# Designing a minibinder for an immunity protein 63 domain

A tryptophan on a loop marks this site on the immunity protein 63 domain-containing protein of an Anaerolineales bacterium. Our binder has 92 residues. All structures and binding effects here come from computer prediction, not laboratory measurement.

Target sequence: MNLDELKQRLHDAGCNTGNYHIGEPWVVSDVYCLAKRNGRFYFFYTERGQDSPPEKIFDNEAEACQYYYDFVMNIRHNHLVGFYQSANSLQRHAAFLEKHGIATTYDKIPYGGWHDPRYRLFVEGMAIFTVRQLLPNLPLNDQSELPHAD

Starting binder: MEEELERERAVILRVVRRAFKPVFGFGEIIIKVEEAESGDEPYFRVSVKFDGAKEPYEHDVYMRDGRIYEVKSSAKDLKPLAAIIKQIFQDQ

Co-folded model of the target and the binder:
């Protein structure tokens, strides 16, 4: 497995691009990266433009790619599919997905303070592909119309 | 292409990604950074959207000495997010 194949496999497995990065980390933060530098492969964390000392260094591309693949696959990959002001909108849209056999989770964030929250709807891993086929305009919001369930 | 412009783009991309991660969490976001000018003052037009969304969130970002010194948001309904971006800018 090379770096291009690794990227495709992580995508096809339903990994969230917010949880991994392949390449130099200059455009990302708060993520473990796999980067090729001078013929070697470095596994390290990056935050606020500062790279940690590498936790692993590989001379072999296939070994590096397999290590990183296994690492990323052990992360939980939630995908945001809905972003609401109304708890009722959250409930209706979650029920629609659950009725179609898609497990959901949700939370509530203090977006404008706890008096102005937002509700977030998530699906896990590969379920994102099924959701995108059902609902091409993600994320859903309070004004989103759902297809007829009938 | 100037190295300074590439470094400034990288700073902008990192700051914007950090600002949006707490809000969108595990969502995929698309960030576009375009060079722009208004009169005599250069700036970067930064468009951020969730993949598949119709409307981006747009911010005009002004750089000085390789650091973000001002961010102007065009959307009033993003005030809490604009405040988060400004705070991260000040922490740089």
């Amino acid at each position: 497995m090379n770096l291009d194949e690794l990227k495709q496999r992580l995508h096809d497995a339903g990994c969230n691009t917010g949880n991994y990065h392949i390449g130099e980390p200059w455009v990302v933060s708060d993520v473990y990266c796999l980067a090729k530098r001078n013929g070697r492969f470095y596994f390290f964390y990056t935050e606020r433009g500062q790279d940690s000392p590498p936790e692993k260094i590989f001379d072999n591309e296939a070994e590096a790619c397999q290590y990183y693949y296994d690492f990323v696959m052990n992360i939980r990959h939630n995908h945001l599919v809905g972003f609401y002001q109304s708890a009722n909108s959250l409930q209706r849209h979650a029920a629609f997905l659950e009725k179609h056999g898609i497990a959901t989770t949700y939370d509530k964030i203090p977006y404008g303070g706890w008096h102005d929250p937002r509700y977030r709807l998530f699906v896990e891993g590969m379920a994102i592909f099924t959701v995108r086929q059902l609902l091409p305009n993600l994320p859903l919001n309070d004004q989103s119309e759902l297809p007829h369930a009938d | 292409m100037e190295e300074e412009l590439e470094r400034e783009r990288a700073v902008i991309l990192r700051v914007v990604r950090r600002a949006f991660k707490p809000v969108f969490g595990f969502g995929e976001i698309i960030i576009k950074v375009e060079e722009a000018e208004s009169g005599d003052e250069p700036y970067f037009r930064v468009s951020v959207k969730f993949d598949g969304a119709k409307e981006p969130y747009e911010h005009d970002v002004y750089m000085r000495d390789g650091r973000i010194y001002e961010v102007k948001s065009s959307a009033k309904d993003l005030k809490p997010l604009a405040a988060i971006i400004k705070q991260i800018f000040q922490d740089q």

Substitutions are always in the binder, and target residues are labelled as such. Each trial is compared with the template, the best design so far.

## Trial 1

Problem: What does P22->R do in the first helix?

Solution: The variant is predicted to bind far more tightly and becomes the template. Either residue hydrogen-bonds through its backbone to target R120. Elsewhere, I84 gains packing against target Y111, while A10 leaves target W26. Removing proline may relax the helix, but the contacts do not explain so large a gain.

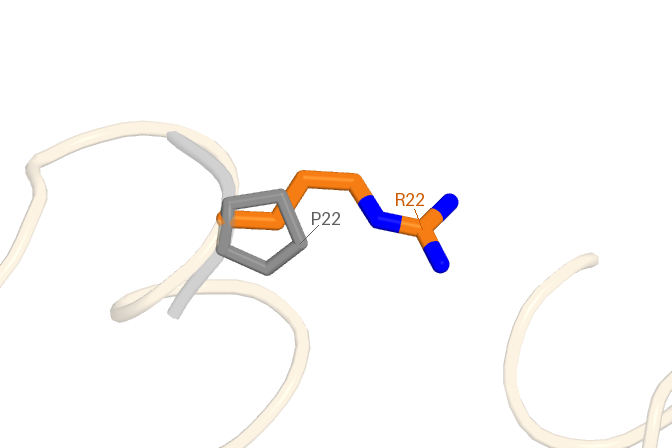
P22->R, with no target residue near enough to draw; close-ups show old side chains in gray, new ones in orange and target residues in blue. The close-ups each come from a single predicted structure, whose polar contacts are dashed; the description keeps to bonds found in a majority of the models.

## Trial 2

Problem: How does V11->L fare in the same helix?

Solution: Predicted binding is essentially unchanged, so the template stays. Neither side chain touches the target consistently, which probably explains the indifference, although A53 gains a backbone hydrogen bond with target L138.

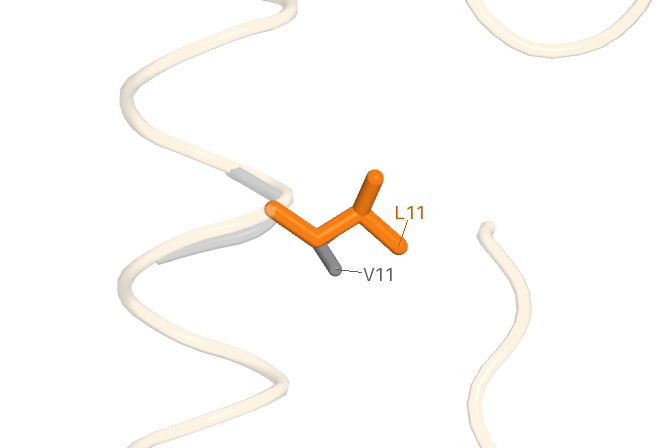
V11->L, with no target residue near enough to draw.

## Trial 3

Problem: What follows from P80->M in the second helix?

Solution: This substitution is predicted to weaken binding and is discarded. Methionine, like proline, rests against target Y111 and G112, but neighbouring L81 loses its contact with that tyrosine. Despite new polar contacts elsewhere, including a salt bridge from E28 to target R132, a flexible chain may seat this helix less well than a rigid ring.

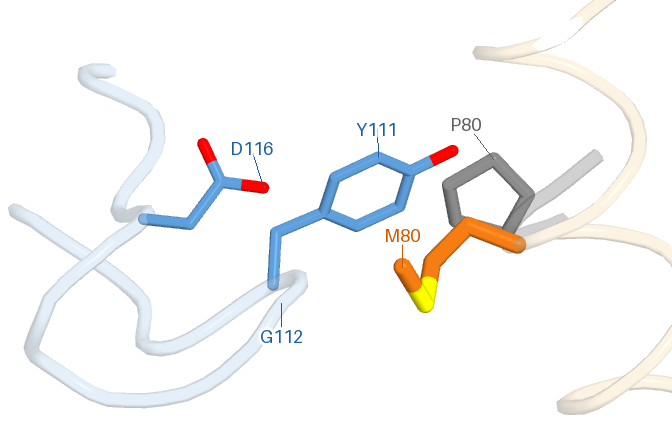
P80->M beside target Y111, G112 and D116.

## Trial 4

Problem: What happens with A10->R, L13->M and F26->A together?

Solution: The design is predicted to bind more tightly, and all three enter the template. In the first helix, R10 lies against target W26, which alanine only grazed, and M13 keeps leucine's contact with target V27.

In the following loop, A26 gives up phenylalanine's packing on target N16, G18 and N19, while G25, G27 and E28 gain backbone hydrogen bonds to target N16 or T17. Less bulk may let the loop settle, but no substitution can be credited individually.

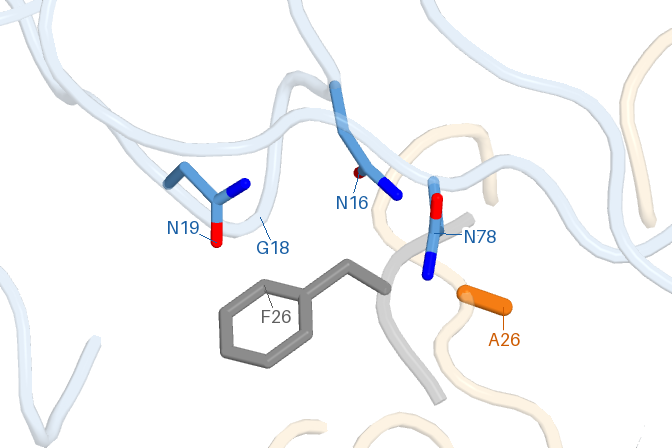
F26->A near target N16, G18, N19 and N78.

## Trial 5

Problem: What is the effect of R10->Q, F24->A and E28->A?

Solution: Binding is predicted to weaken greatly, and the template stands. Previously, R10 contacted target W26, F24 lay against target L80 and F83, and E28 hydrogen-bonded to target T17 and H79. The variant has no reliable placement, so its contacts cannot be read.

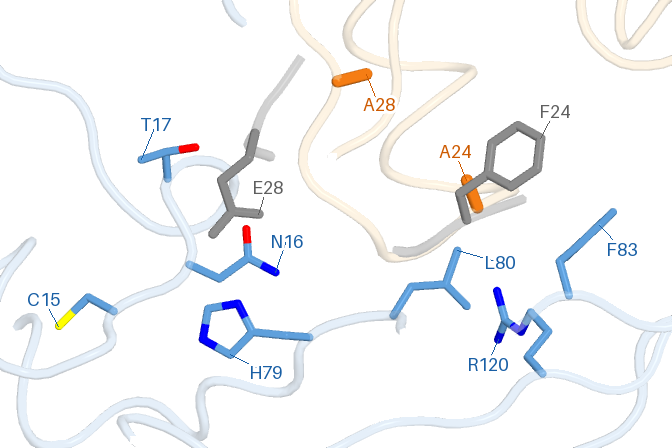
F24->A and E28->A, laid onto the template's pose, near target T17, H79, L80 and F83.

## Trial 6

Problem: What does F24->A do alone?

Solution: It is predicted to weaken binding greatly and is dropped. From the end of the first helix, phenylalanine touches target L80 and F83, whereas alanine reaches only the leucine. The ring probably fills a hydrophobic patch that a methyl group cannot, and its removal could by itself account for the previous trial.

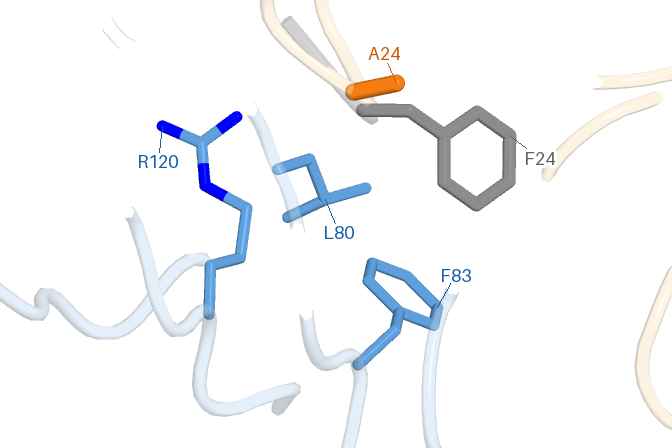
F24->A beside target L80, F83 and R120.

## Trial 7

Problem: How does the design respond to P80->S?

Solution: It is predicted to bind more weakly, so proline stays. Serine keeps the contact with target Y111 but loses target G112. Like the methionine result, this suggests that the surface suits a nonpolar ring.

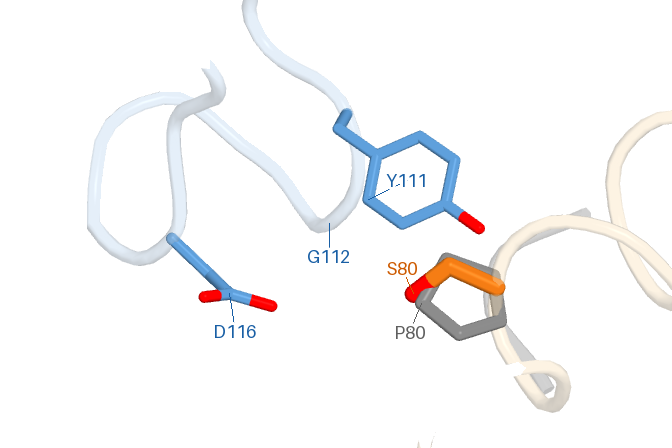
P80->S beside target Y111, G112 and D116.

## Trial 8

Problem: What comes of V23->L and L81->V, one in each helix?

Solution: The pair is predicted to weaken binding, and neither is kept. L23 retains valine's contact with target Y111 and backbone hydrogen bond to target R120, but loses target F83. V81 still touches target Y111. Shape may matter as much as hydrophobicity here, though either substitution could be responsible.

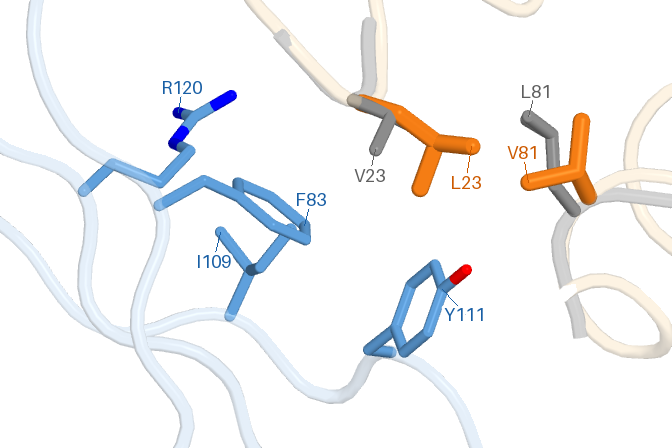
V23->L and L81->V among target F83, I109, Y111 and R120.

## Trial 9

Problem: What do R14->F and F50->K do?

Solution: The variant is predicted to bind far more weakly and is set aside. R14, in the first helix, hydrogen-bonded to the backbone of target W26 and packed against target W26, V27, V28 and G49. Phenylalanine cannot make that bond, and in a shifted pose it meets target N19, V31, Y32 and I75. On the second strand, K50 loses phenylalanine's contact with target P139. Either loss might dislodge the binder.

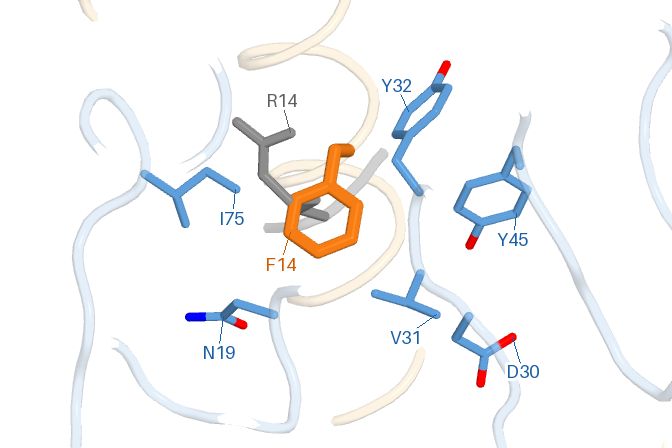
R14->F, with the old binder laid onto the new pose, near target N19, V31, Y32 and I75.

## Trial 10

Problem: How do R10->A, G25->Q and P80->Y fare together?

Solution: Predicted binding stays about level, and the template is retained. A10 only brushes target W26, while Q25 keeps glycine's backbone hydrogen bond and adds packing on target F122. Y80 preserves proline's contacts and hydrogen-bonds to target D116. K76 and D77 gain salt bridges, but R14 and L81 lose packing on target W26 and Y111, respectively. Gains and losses may cancel.

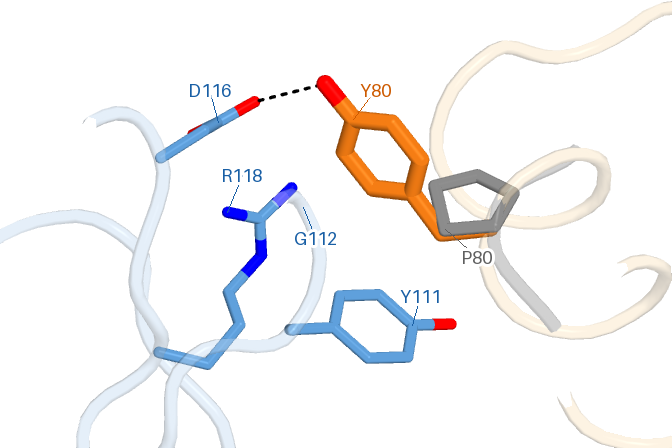
P80->Y near target Y111, G112, D116 and R118.

## Trial 11

Problem: What results from F24->Y with Q92->K?

Solution: Together they are predicted to weaken binding, so both are left out. Tyrosine still contacts target L80 and F83, but its hydroxyl may suit that nonpolar patch poorly. At the binder's tail, glutamine lay against target R48, which lysine hardly reaches, perhaps through charge repulsion. The two effects cannot be separated.

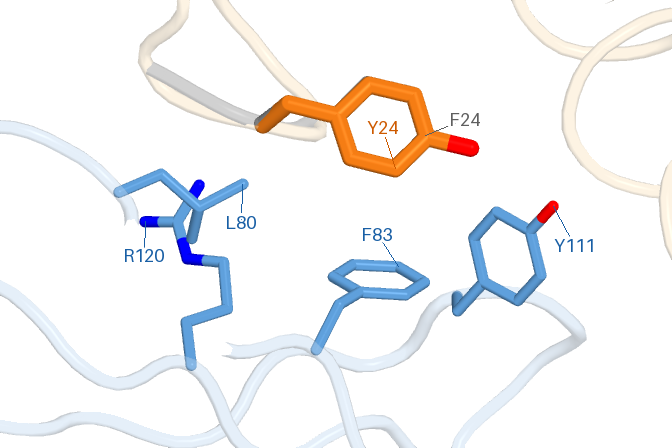
F24->Y among target L80, F83, Y111 and R120.

## Trial 12

Problem: What happens with G27->V and K32->E?

Solution: This design is predicted to bind more tightly and becomes the template. In the loop, V27 loses glycine's backbone hydrogen bonds to target N16 and T17 and makes only glancing contacts. G25, E28 and K21 also lose hydrogen bonds, while A26 gains one to target N16 and K54 one to target N137. Position 32, on the first strand, has no lasting target contact before or after. These rearrangements do not clearly explain the gain.

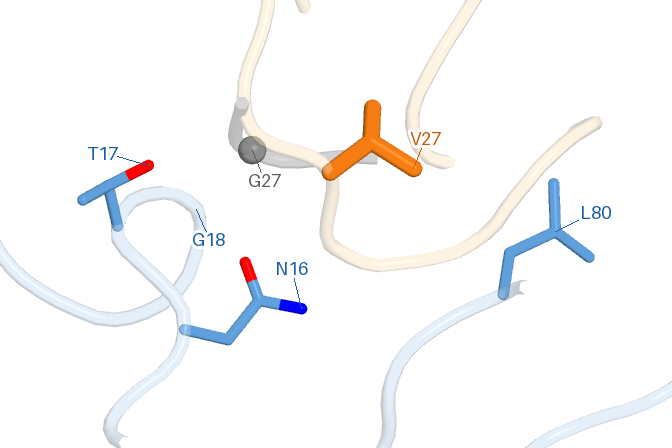
G27->V near target N16, T17, G18 and L80.

## Trial 13

Problem: What is the effect of R10->H with L81->P?

Solution: The pair is predicted to weaken binding greatly and is rejected. Histidine keeps the contact with target W26 and adds target V27, but P81 scarcely touches target Y111, where leucine packed. R14 and V23 also lose packing on target W26 and F83, respectively. A second consecutive proline may distort the second helix, though it is not tested alone.

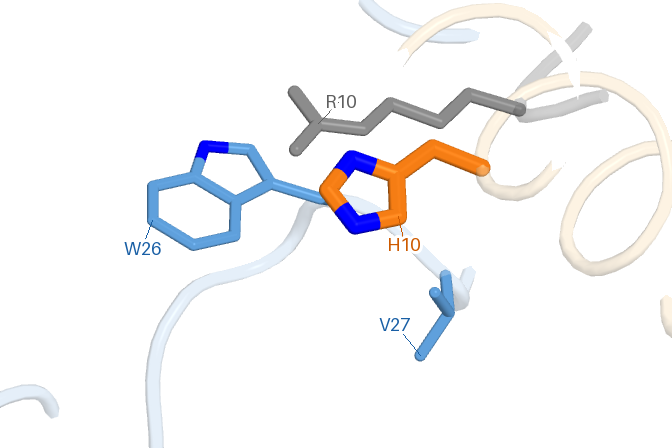
R10->H beside target W26 and V27.

## Trial 14

Problem: How do A26->Y and L78->E fare?

Solution: The variant is predicted to bind more weakly, leaving the template unchanged. Alanine hydrogen-bonded through its backbone to target N16 and nestled against target N16 and G18; tyrosine makes only faint contacts. In the second helix, position 78 just grazes target Y111 either way. Bulk may crowd the loop, consistent with trial 4, but the new charge could also contribute.

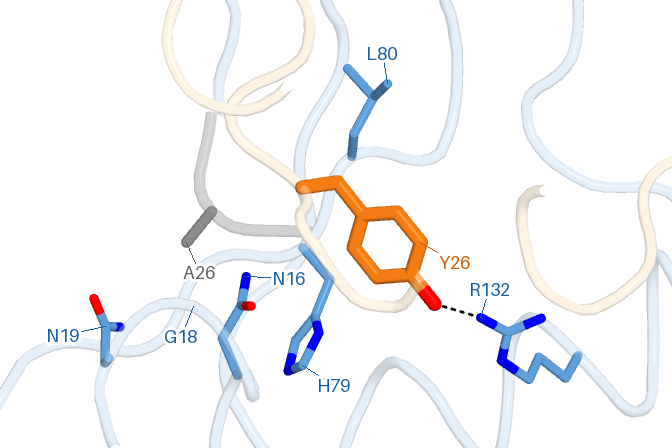
A26->Y near target N16, G18, H79 and L80.

## Trial 15

Problem: What does R18->Y do in the first helix?

Solution: It is predicted to weaken binding, so arginine stays. Tyrosine still lies against target S29 and D30, but loses the salt bridge to that aspartate and the contact with target R48. The bridge apparently outweighs any repulsion between the two arginines.

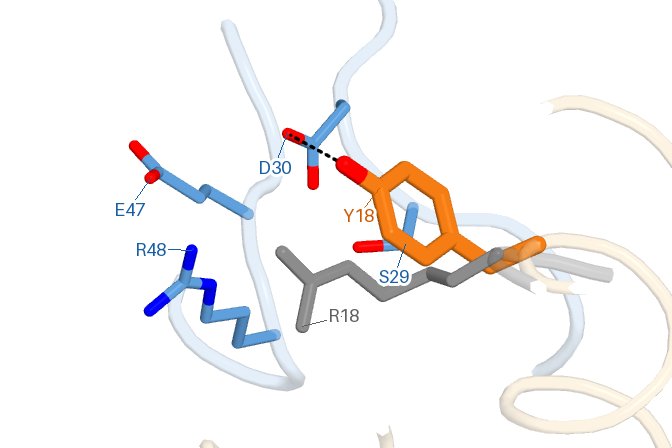
R18->Y near target S29, D30, E47 and R48.

## The final design

The best design comes from trial 12 and carries A10->R, L13->M, P22->R, F26->A, G27->V and K32->E. It is predicted, with a confident interface, to bind far more tightly than the starting binder.

Final binder: MEEELERERRVIMRVVRRAFKRVFGAVEIIIEVEEAESGDEPYFRVSVKFDGAKEPYEHDVYMRDGRIYEVKSSAKDLKPLAAIIKQIFQDQ

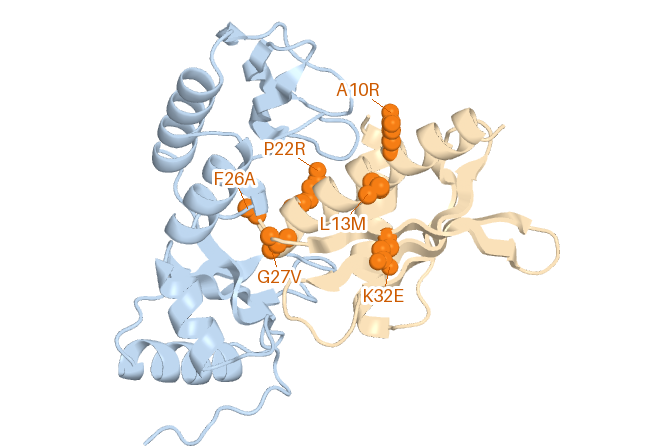
The final complex, with the target pale blue, the binder pale orange and side chains that differ from the start as orange spheres.

## What this target wants

The predictions favor a hydrophobic centre, with F24 against target L80 and F83, and V23, P80, L81 and I84 around target Y111. Single substitutions support phenylalanine at 24, proline at 80, arginine over proline at 22, and R18 paired with target D30.

Combined substitutions suggest, less firmly, keeping R14 against the target's W26 loop, F50 against target P139, and a small residue at 26 beside target N16.

The predictions argue against alanine at 24, methionine or serine at 80, and tyrosine at 18. Proline at 81 and leucine at 23 also deserve caution, though each is tested only alongside another substitution.